Designing a nanobody against a bacterial DUF503 domain-containing protein

Target sequence: MIIGVRTFDLYIPGCRSLKEKRFVVKSLRDKIRSRFNVSVAEVDHHDLWQRVKIAVVVVNTSADYTNGLLDKVLQIVESERRVNIIEIQTELL

Starting nanobody: QVQLVESGGGLVQPGGSLRLSCAASGFTISGYSMGWYRQAPGKQRELVARFTYGGDTNYADSVKGRFTISGDNAKNTVYLQMNSLKPEDTAVYYCNALPKYVPPGQTVYLYWGQGTQVTVSS

Predicted structure:
Amino acid sequence: MIIGVRTFDLYIPGCRSLKEKRFVVKSLRDKIRSRFNVSVAEVDHHDLWQRVKIAVVVVNTSADYTNGLLDKVLQIVESERRVNIIEIQTELL
Amino acid sequence: QVQLVESGGGLVQPGGSLRLSCAASGFTISGYSMGWYRQAPGKQRELVARFTYGGDTNYADSVKGRFTISGDNAKNTVYLQMNSLKPEDTAVYYCNALPKYVPPGQTVYLYWGQGTQVTVSS
């Protein structure tokens, strides 16, 4: 059993409220979940307007498949014009 | 120990070309998803080009057909060939690296270089 975890520490320039932040985060989460069977959660920076950390979690039997899926998630995040990637952390358990 | 050193930036006229280099040390580039980002003053840092996990390339729409990412495993160096440069391409260009394979029980990170300035002005 392989558990893949990738966290994205993101900056949201121009965001003026927690409501605007929630909209951006929901949109990104929905885009990821619509394409992949993964869990996506906001895991830090809950009280900041322009900052969010999201975690993407997948369970599989293959490390190669897991790394490939997380790479496709990265492509979605990199294409989201409303966020800048500050940091990425990845772990397979 | 992981280091990424960008070079090749400078001042160039619109329509000109530049080739950026990203020399890597402390790891072998073939094991990493290498990429280029850029950040203009007052703007978001954005993807320019990346070698994906599967070996394909991903380009931002604004640079498709003009920019080409390439690698030289023997020199452990990644390049960004920039043709038909526009004033909008003015930015600091950053190389970054993300391991292609994460072994179970390890934690890995996205690594950034320090950047090289590209200025496109007449």

The site spans a helix of the target, bearing Asn67, Asp71, Gln75 and Glu78, and a neighbouring strand that includes Ile88 to Leu92. The binder meets the helix with CDR2 and framework side chains, while its CDR3 pairs with the strand through backbone hydrogen bonds. Numbering is sequential along each chain, with no antibody scheme applied.

All structures and binding effects here are computed, and none is measured. Each mutant is made from, and compared with, the best design so far, called the template.

1. Y53H+V102L+Y109L alters CDR2 and CDR3 together. The binder's Tyr53 lies against target Asn67, Gly68 and Asp71, with a backbone hydrogen bond to the last; Val102 covers Thr90 to Leu92, and Tyr109 rests on Gln89. The combination is predicted to leave the nanobody a weaker binder. Leu102 and Leu109 keep their predecessors' partners, Leu109 adding target Glu87, but His53 only grazes Asp71. The lost helix contact may be responsible, though the replacements cannot be separated.

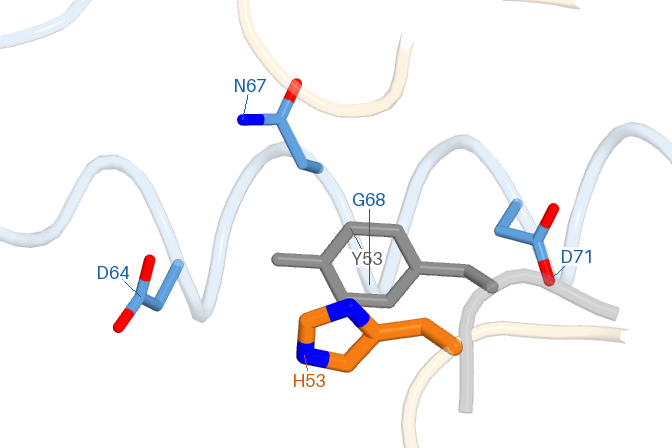
Y53H beside target Asn67, Gly68 and Asp71, with the old side chain gray, the new one orange and target residues blue. Dashes in these pictures mark polar contacts in a single prediction; the text counts only contacts that most of the models share.

2. T52R replaces a CDR2 threonine that touches target Gln75. One would expect this mutant to bind more tightly than the template. Arginine keeps that contact and forms a salt bridge with target Asp71, so a long, positive side chain probably suits this acidic helix face. The binder's Tyr101 and Pro104 also gain contact with target Asn67 and Ala63, respectively, while Tyr53 leaves Asn67. T52R enters the template.

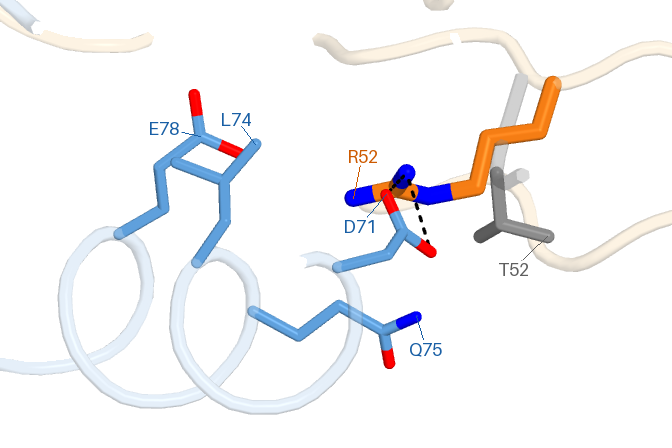
T52R with target Asp71, Gln75 and Glu78.

3. R50N+V102K+G105L touches both halves of the site. In CDR2, Arg50 forms a salt bridge with target Glu78. In CDR3, Val102 lies on target Thr90 and Leu92 and hydrogen-bonds to Asn67 through its backbone, while Gly105 pairs with the Leu92 backbone. If these replacements are made, binding is likely to be far poorer. No reliable bound structure emerges, so new contacts cannot be described. Losing the charge pair, putting lysine against a leucine or crowding the glycine position could each contribute.

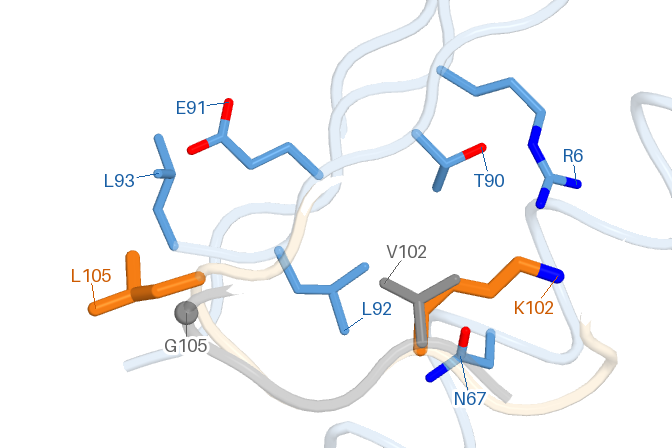
V102K and G105L, laid onto the earlier design's pose, near target Asn67 and Thr90 to Leu93.

4. L110M changes a CDR3 leucine that pairs with the backbone of target Ile88 and rests against that residue. The mutant's predicted grip on the target loosens. Methionine keeps both interactions. Elsewhere, the binder's Arg52 gains a hydrogen bond to the target's Asp71 backbone, and Tyr101 loses Asn67. Perhaps a flexible, unbranched side chain fits Ile88 less snugly.

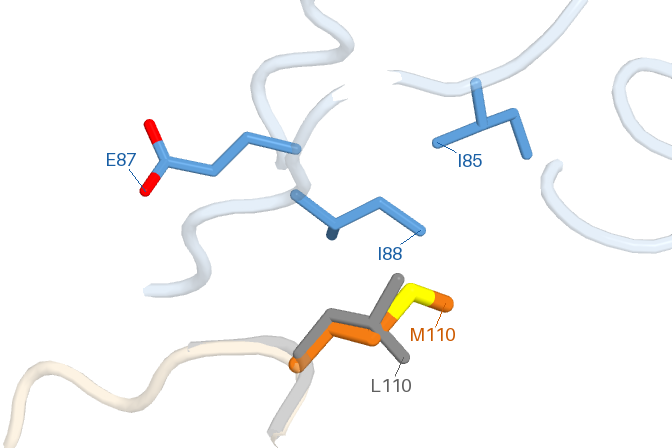
L110M with target Ile85, Glu87 and Ile88.

5. L110V shortens the same leucine beside target Ile88. What this does to computed binding is reduce it. The backbone bond survives, valine touches target Glu87 as well as Ile88, and the binder's Thr107 and Tyr109 pick up Glu91 and Glu87, respectively. These additions evidently do not compensate, and valine may be too short to fill leucine's space.

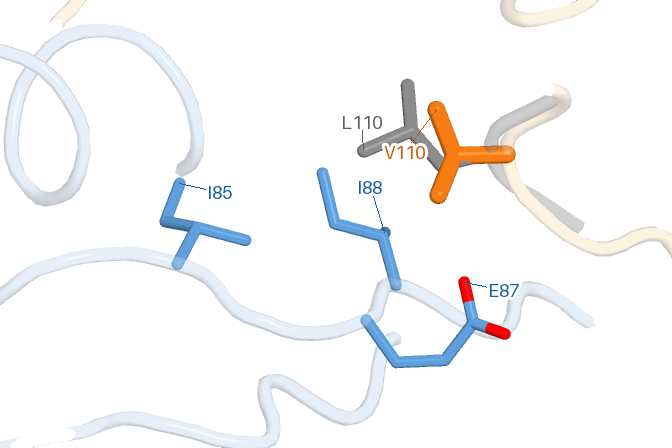
L110V with target Ile85, Glu87 and Ile88.

6. R52L replaces the CDR2 arginine that pairs with target Asp71 and touches Gln75. The model suggests that affinity ends up lower than before. Leucine touches both residues but cannot form the salt bridge. The binder's Tyr101 also loses target Asp64 and Asn67, and Pro104 loses Ile2, though Asn58 gains a hydrogen bond to Ser79. As threonine also does less well at 52, arginine's charge and reach seem to matter more than contact alone.

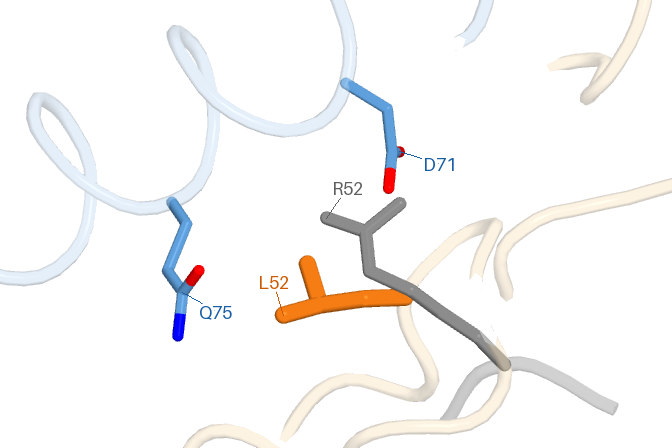
R52L near target Asp71 and Gln75, with the old binder laid onto the new pose.

7. Y101T removes a CDR3 ring that spreads over target Ala63, Asp64 and Asn67. The replacement is predicted to make a weaker binder. Threonine reaches only Asn67, and the binder's Pro104 loses Ala63 too. The broad aromatic side chain probably covers this end of the helix in a way a short one cannot.

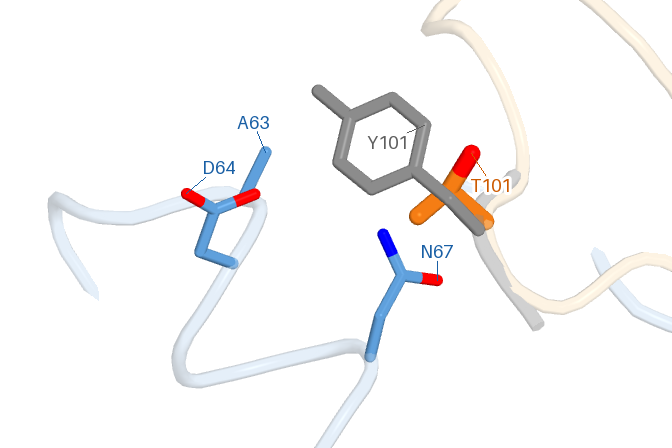
Y101T with target Ala63, Asp64 and Asn67.

8. L110S puts a small polar residue in place of the leucine against target Ile88. One would expect it to bind more weakly than the template. Serine keeps the contact and backbone pairing, and adds a hydrogen bond to the Ile88 backbone. Framework Gln44 and Arg45 also gain hydrogen bonds, to target Arg81 and Asn84. These polar gains seem a poor substitute for leucine's hydrophobic surface.

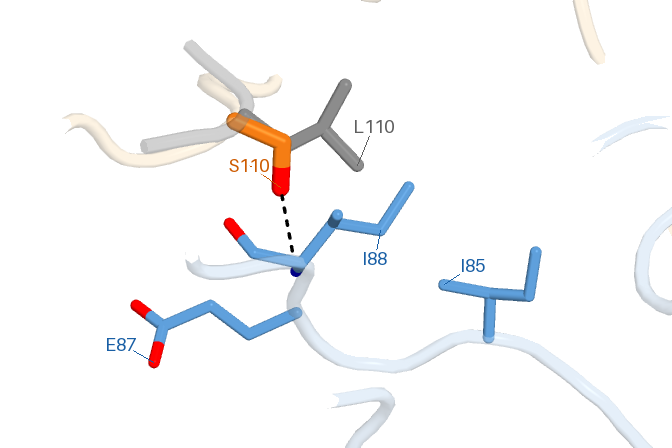
L110S with target Ile85, Glu87 and Ile88.

9. L110R brings a long, charged side chain to the leucine's place on target Ile88. With this replacement, binding is likely to be poorer. Arginine still touches Ile88, but the backbone hydrogen bond is gone, and no salt bridge forms with nearby Glu87. Although framework Asp61 gains one with target Arg81, a poor fit that disturbs the strand pairing plausibly outweighs it.

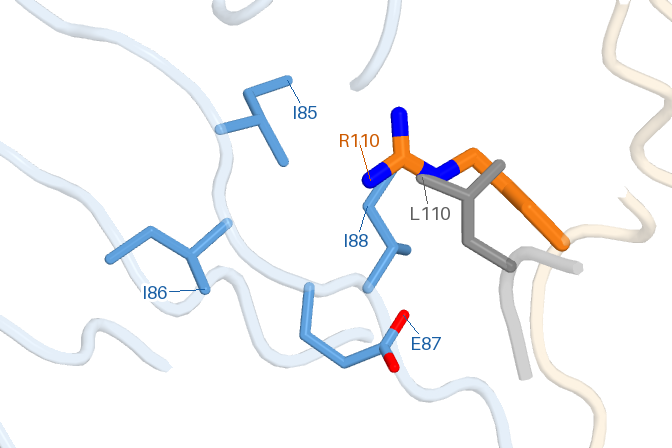
L110R with target Ile85 to Ile88.

10. P104F+T107H+L110Q alters CDR3, where Pro104 touches target Ile2 and Ala63, Thr107 touches Gln89, and Leu110 pairs with Ile88. The modelled grip loosens greatly. Phe104 trades Ala63 for Leu93, His107 hydrogen-bonds to Gln89, and Gln110 keeps the pairing while adding a bond to the Ile86 backbone. Framework Tyr37 loses its hydrogen bond to target Glu78. The other results at 110 make glutamine a suspect, but the contacts do not explain so large a drop.

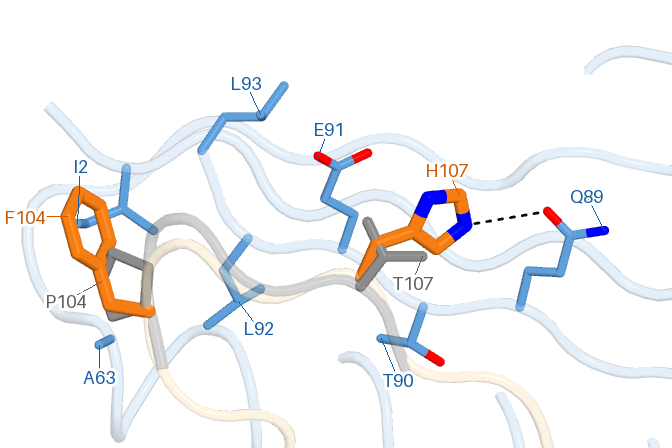
P104F and T107H with target Ile2, Ala63 and Gln89 to Leu93.

11. V108I enlarges a CDR3 valine whose contact with the target is a backbone hydrogen bond to Thr90. The computed effect is to reduce binding. That bond is unchanged. Framework Asp61 gains a salt bridge with target Arg81, but the binder's Lys64 also approaches that arginine. Repulsion between these positive charges may contribute, though nothing at 108 itself explains the result.

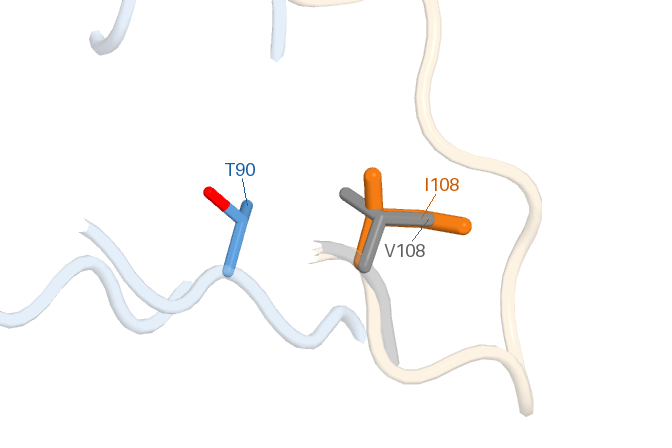
V108I beside target Thr90.

12. V108S makes the same valine, paired with target Thr90, smaller and polar. The model suggests that this leaves affinity higher than before. The Thr90 bond remains, the binder's Gln106 gains backbone pairing with target Leu92, and Asp61 forms a salt bridge with Arg81. That bridge also appears with isoleucine, so it cannot be the whole explanation. Perhaps a small, unbranched residue lets CDR3 settle along the strand more easily than valine or isoleucine does. V108S joins T52R in the template.

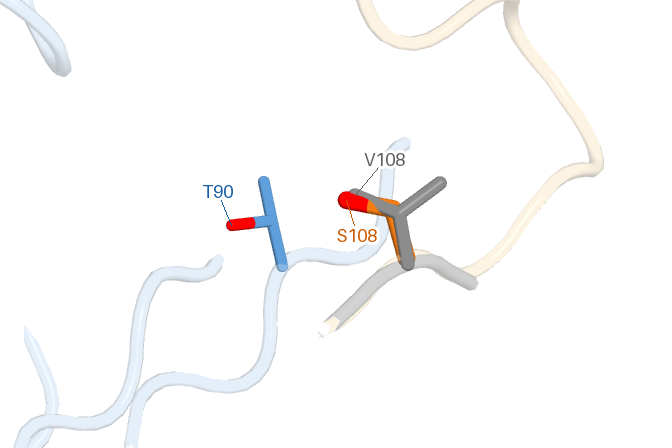
V108S beside target Thr90.

13. R52T+P103R+T107R takes an arginine from CDR2 and adds two to CDR3. In this template, Arg52 forms salt bridges with target Asp71 and Glu78, Pro103 only brushes Leu92, and Thr107 lies on Gln89. The mutant is predicted to be a weaker binder. Thr52 retains only Gln75, although the binder's Tyr53 regains Gly68 and Asp71. Arg103 makes little contact, while Arg107 forms a salt bridge with target Glu91. This new pair apparently fails to repay the changes at 52 and 103.

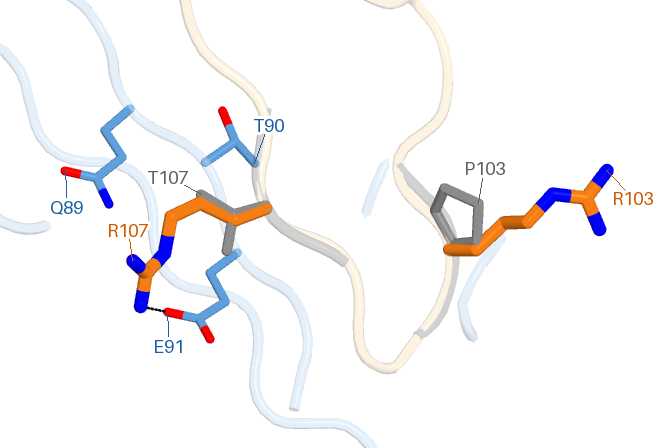
T107R and P103R with target Gln89, Thr90 and Glu91.

14. G105D adds an acidic side chain to the CDR3 glycine that pairs with the backbone of target Leu92. One would expect much weaker binding than the template's. The hydrogen bond persists, but the binder shifts on the target and its Asp61 loses the salt bridge with Arg81. The loop may need glycine's small size or backbone freedom, which would also fit the result for the mutant containing G105L.

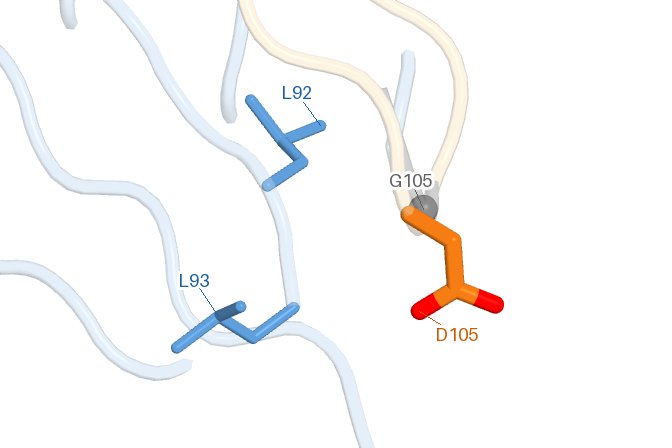
G105D with target Leu92 and Leu93.

15. R52T+P103R+T107V again replaces the arginine facing target Asp71 and Glu78, the proline near Leu92 and the threonine on Gln89. If this combination is made, binding is likely to be poorer. Val107 touches target Gln89 and Glu91, Arg103 remains marginal, and Thr52 keeps only Gln75. The binder's Tyr53 and Tyr101 gain helix contacts, but Gln106 loses its pairing with Leu92. With either arginine or valine at 107 the prediction worsens, which points to the shared replacements, most plausibly R52T given mutants 2 and 6.

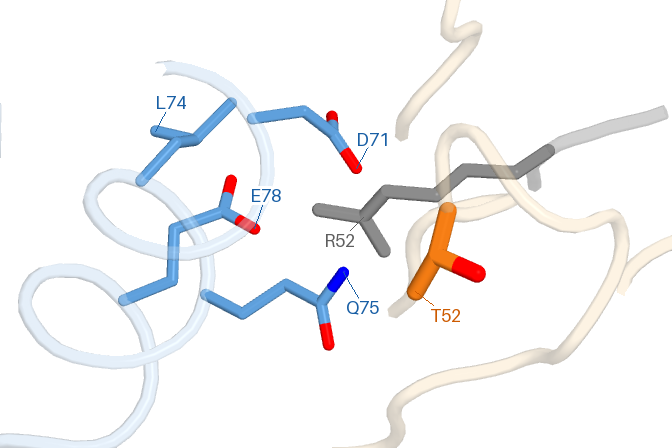
R52T with target Asp71, Gln75 and Glu78.

16. Y53S+D56E+P99K changes residues that now do little at the interface. In CDR2, Tyr53 has no persistent contact and Asp56 grazes target Gln75; in CDR3, Pro99 grazes Arg6. The predicted grip on the target tightens. Ser53 hydrogen-bonds to target Asp71, Glu56 has no consistent partner, and Lys99 still only skims Arg6. Framework Gln44 gains contact with target Asn84. A small hydroxyl donor may fit beside Arg52 better than a ring, but no mutant isolates serine's effect. All three replacements are kept.

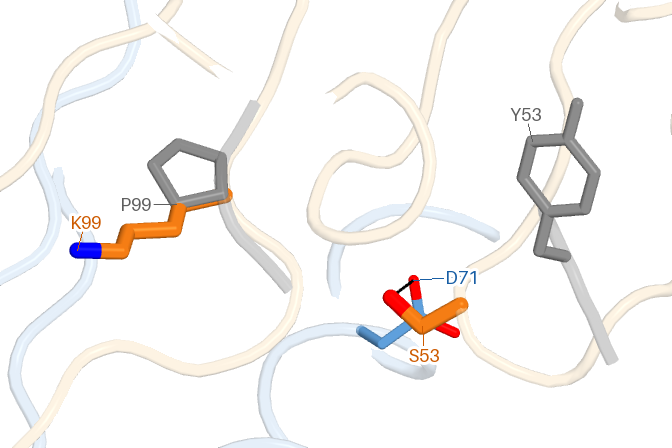
Y53S and P99K, with target Asp71 and the old binder laid onto the new pose.

The best design overall is mutant 16, carrying T52R+Y53S+D56E+P99K+V108S. Its interface is modelled with confidence, and it is predicted to bind far better than the starting nanobody.

Final sequence: QVQLVESGGGLVQPGGSLRLSCAASGFTISGYSMGWYRQAPGKQRELVARFRSGGETNYADSVKGRFTISGDNAKNTVYLQMNSLKPEDTAVYYCNALKKYVPPGQTSYLYWGQGTQVTVSS

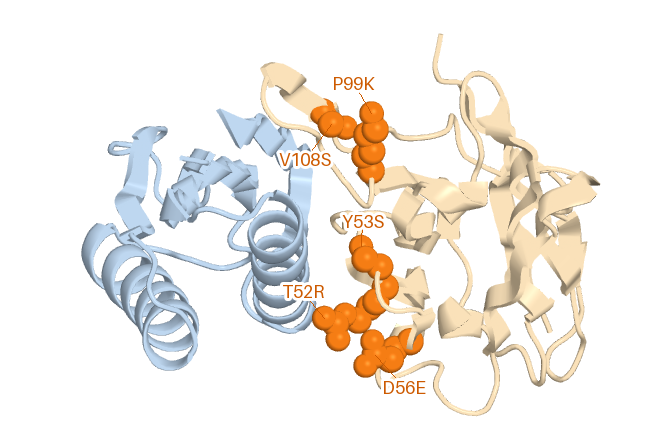
The final complex, with the target pale blue, the binder pale orange and side chains that differ from the start as orange spheres.

Against this target, the predictions favor a binder that meets the acidic helix with positive charges and hydrogen-bond donors. Arg52, facing target Asp71, has the clearest support, and threonine or leucine there is best avoided. Ser53 beside it and Arg50 against target Glu78 belong to the preferred arrangement, although neither is tested alone. A broad ring such as Tyr101 suits the target's Ala63, Asp64 and Asn67.

Along the strand, the predictions favor backbone pairing of binder positions 105 and 106 with target Leu92, 108 with Thr90, and 110 with Ile88. The preferred residues are glycine at 105, a small serine at 108 and a hydrophobic leucine at 110. They disfavor aspartate at 105, extra bulk at 108 and every alternative tried at 110, even those that add hydrogen bonds or contacts.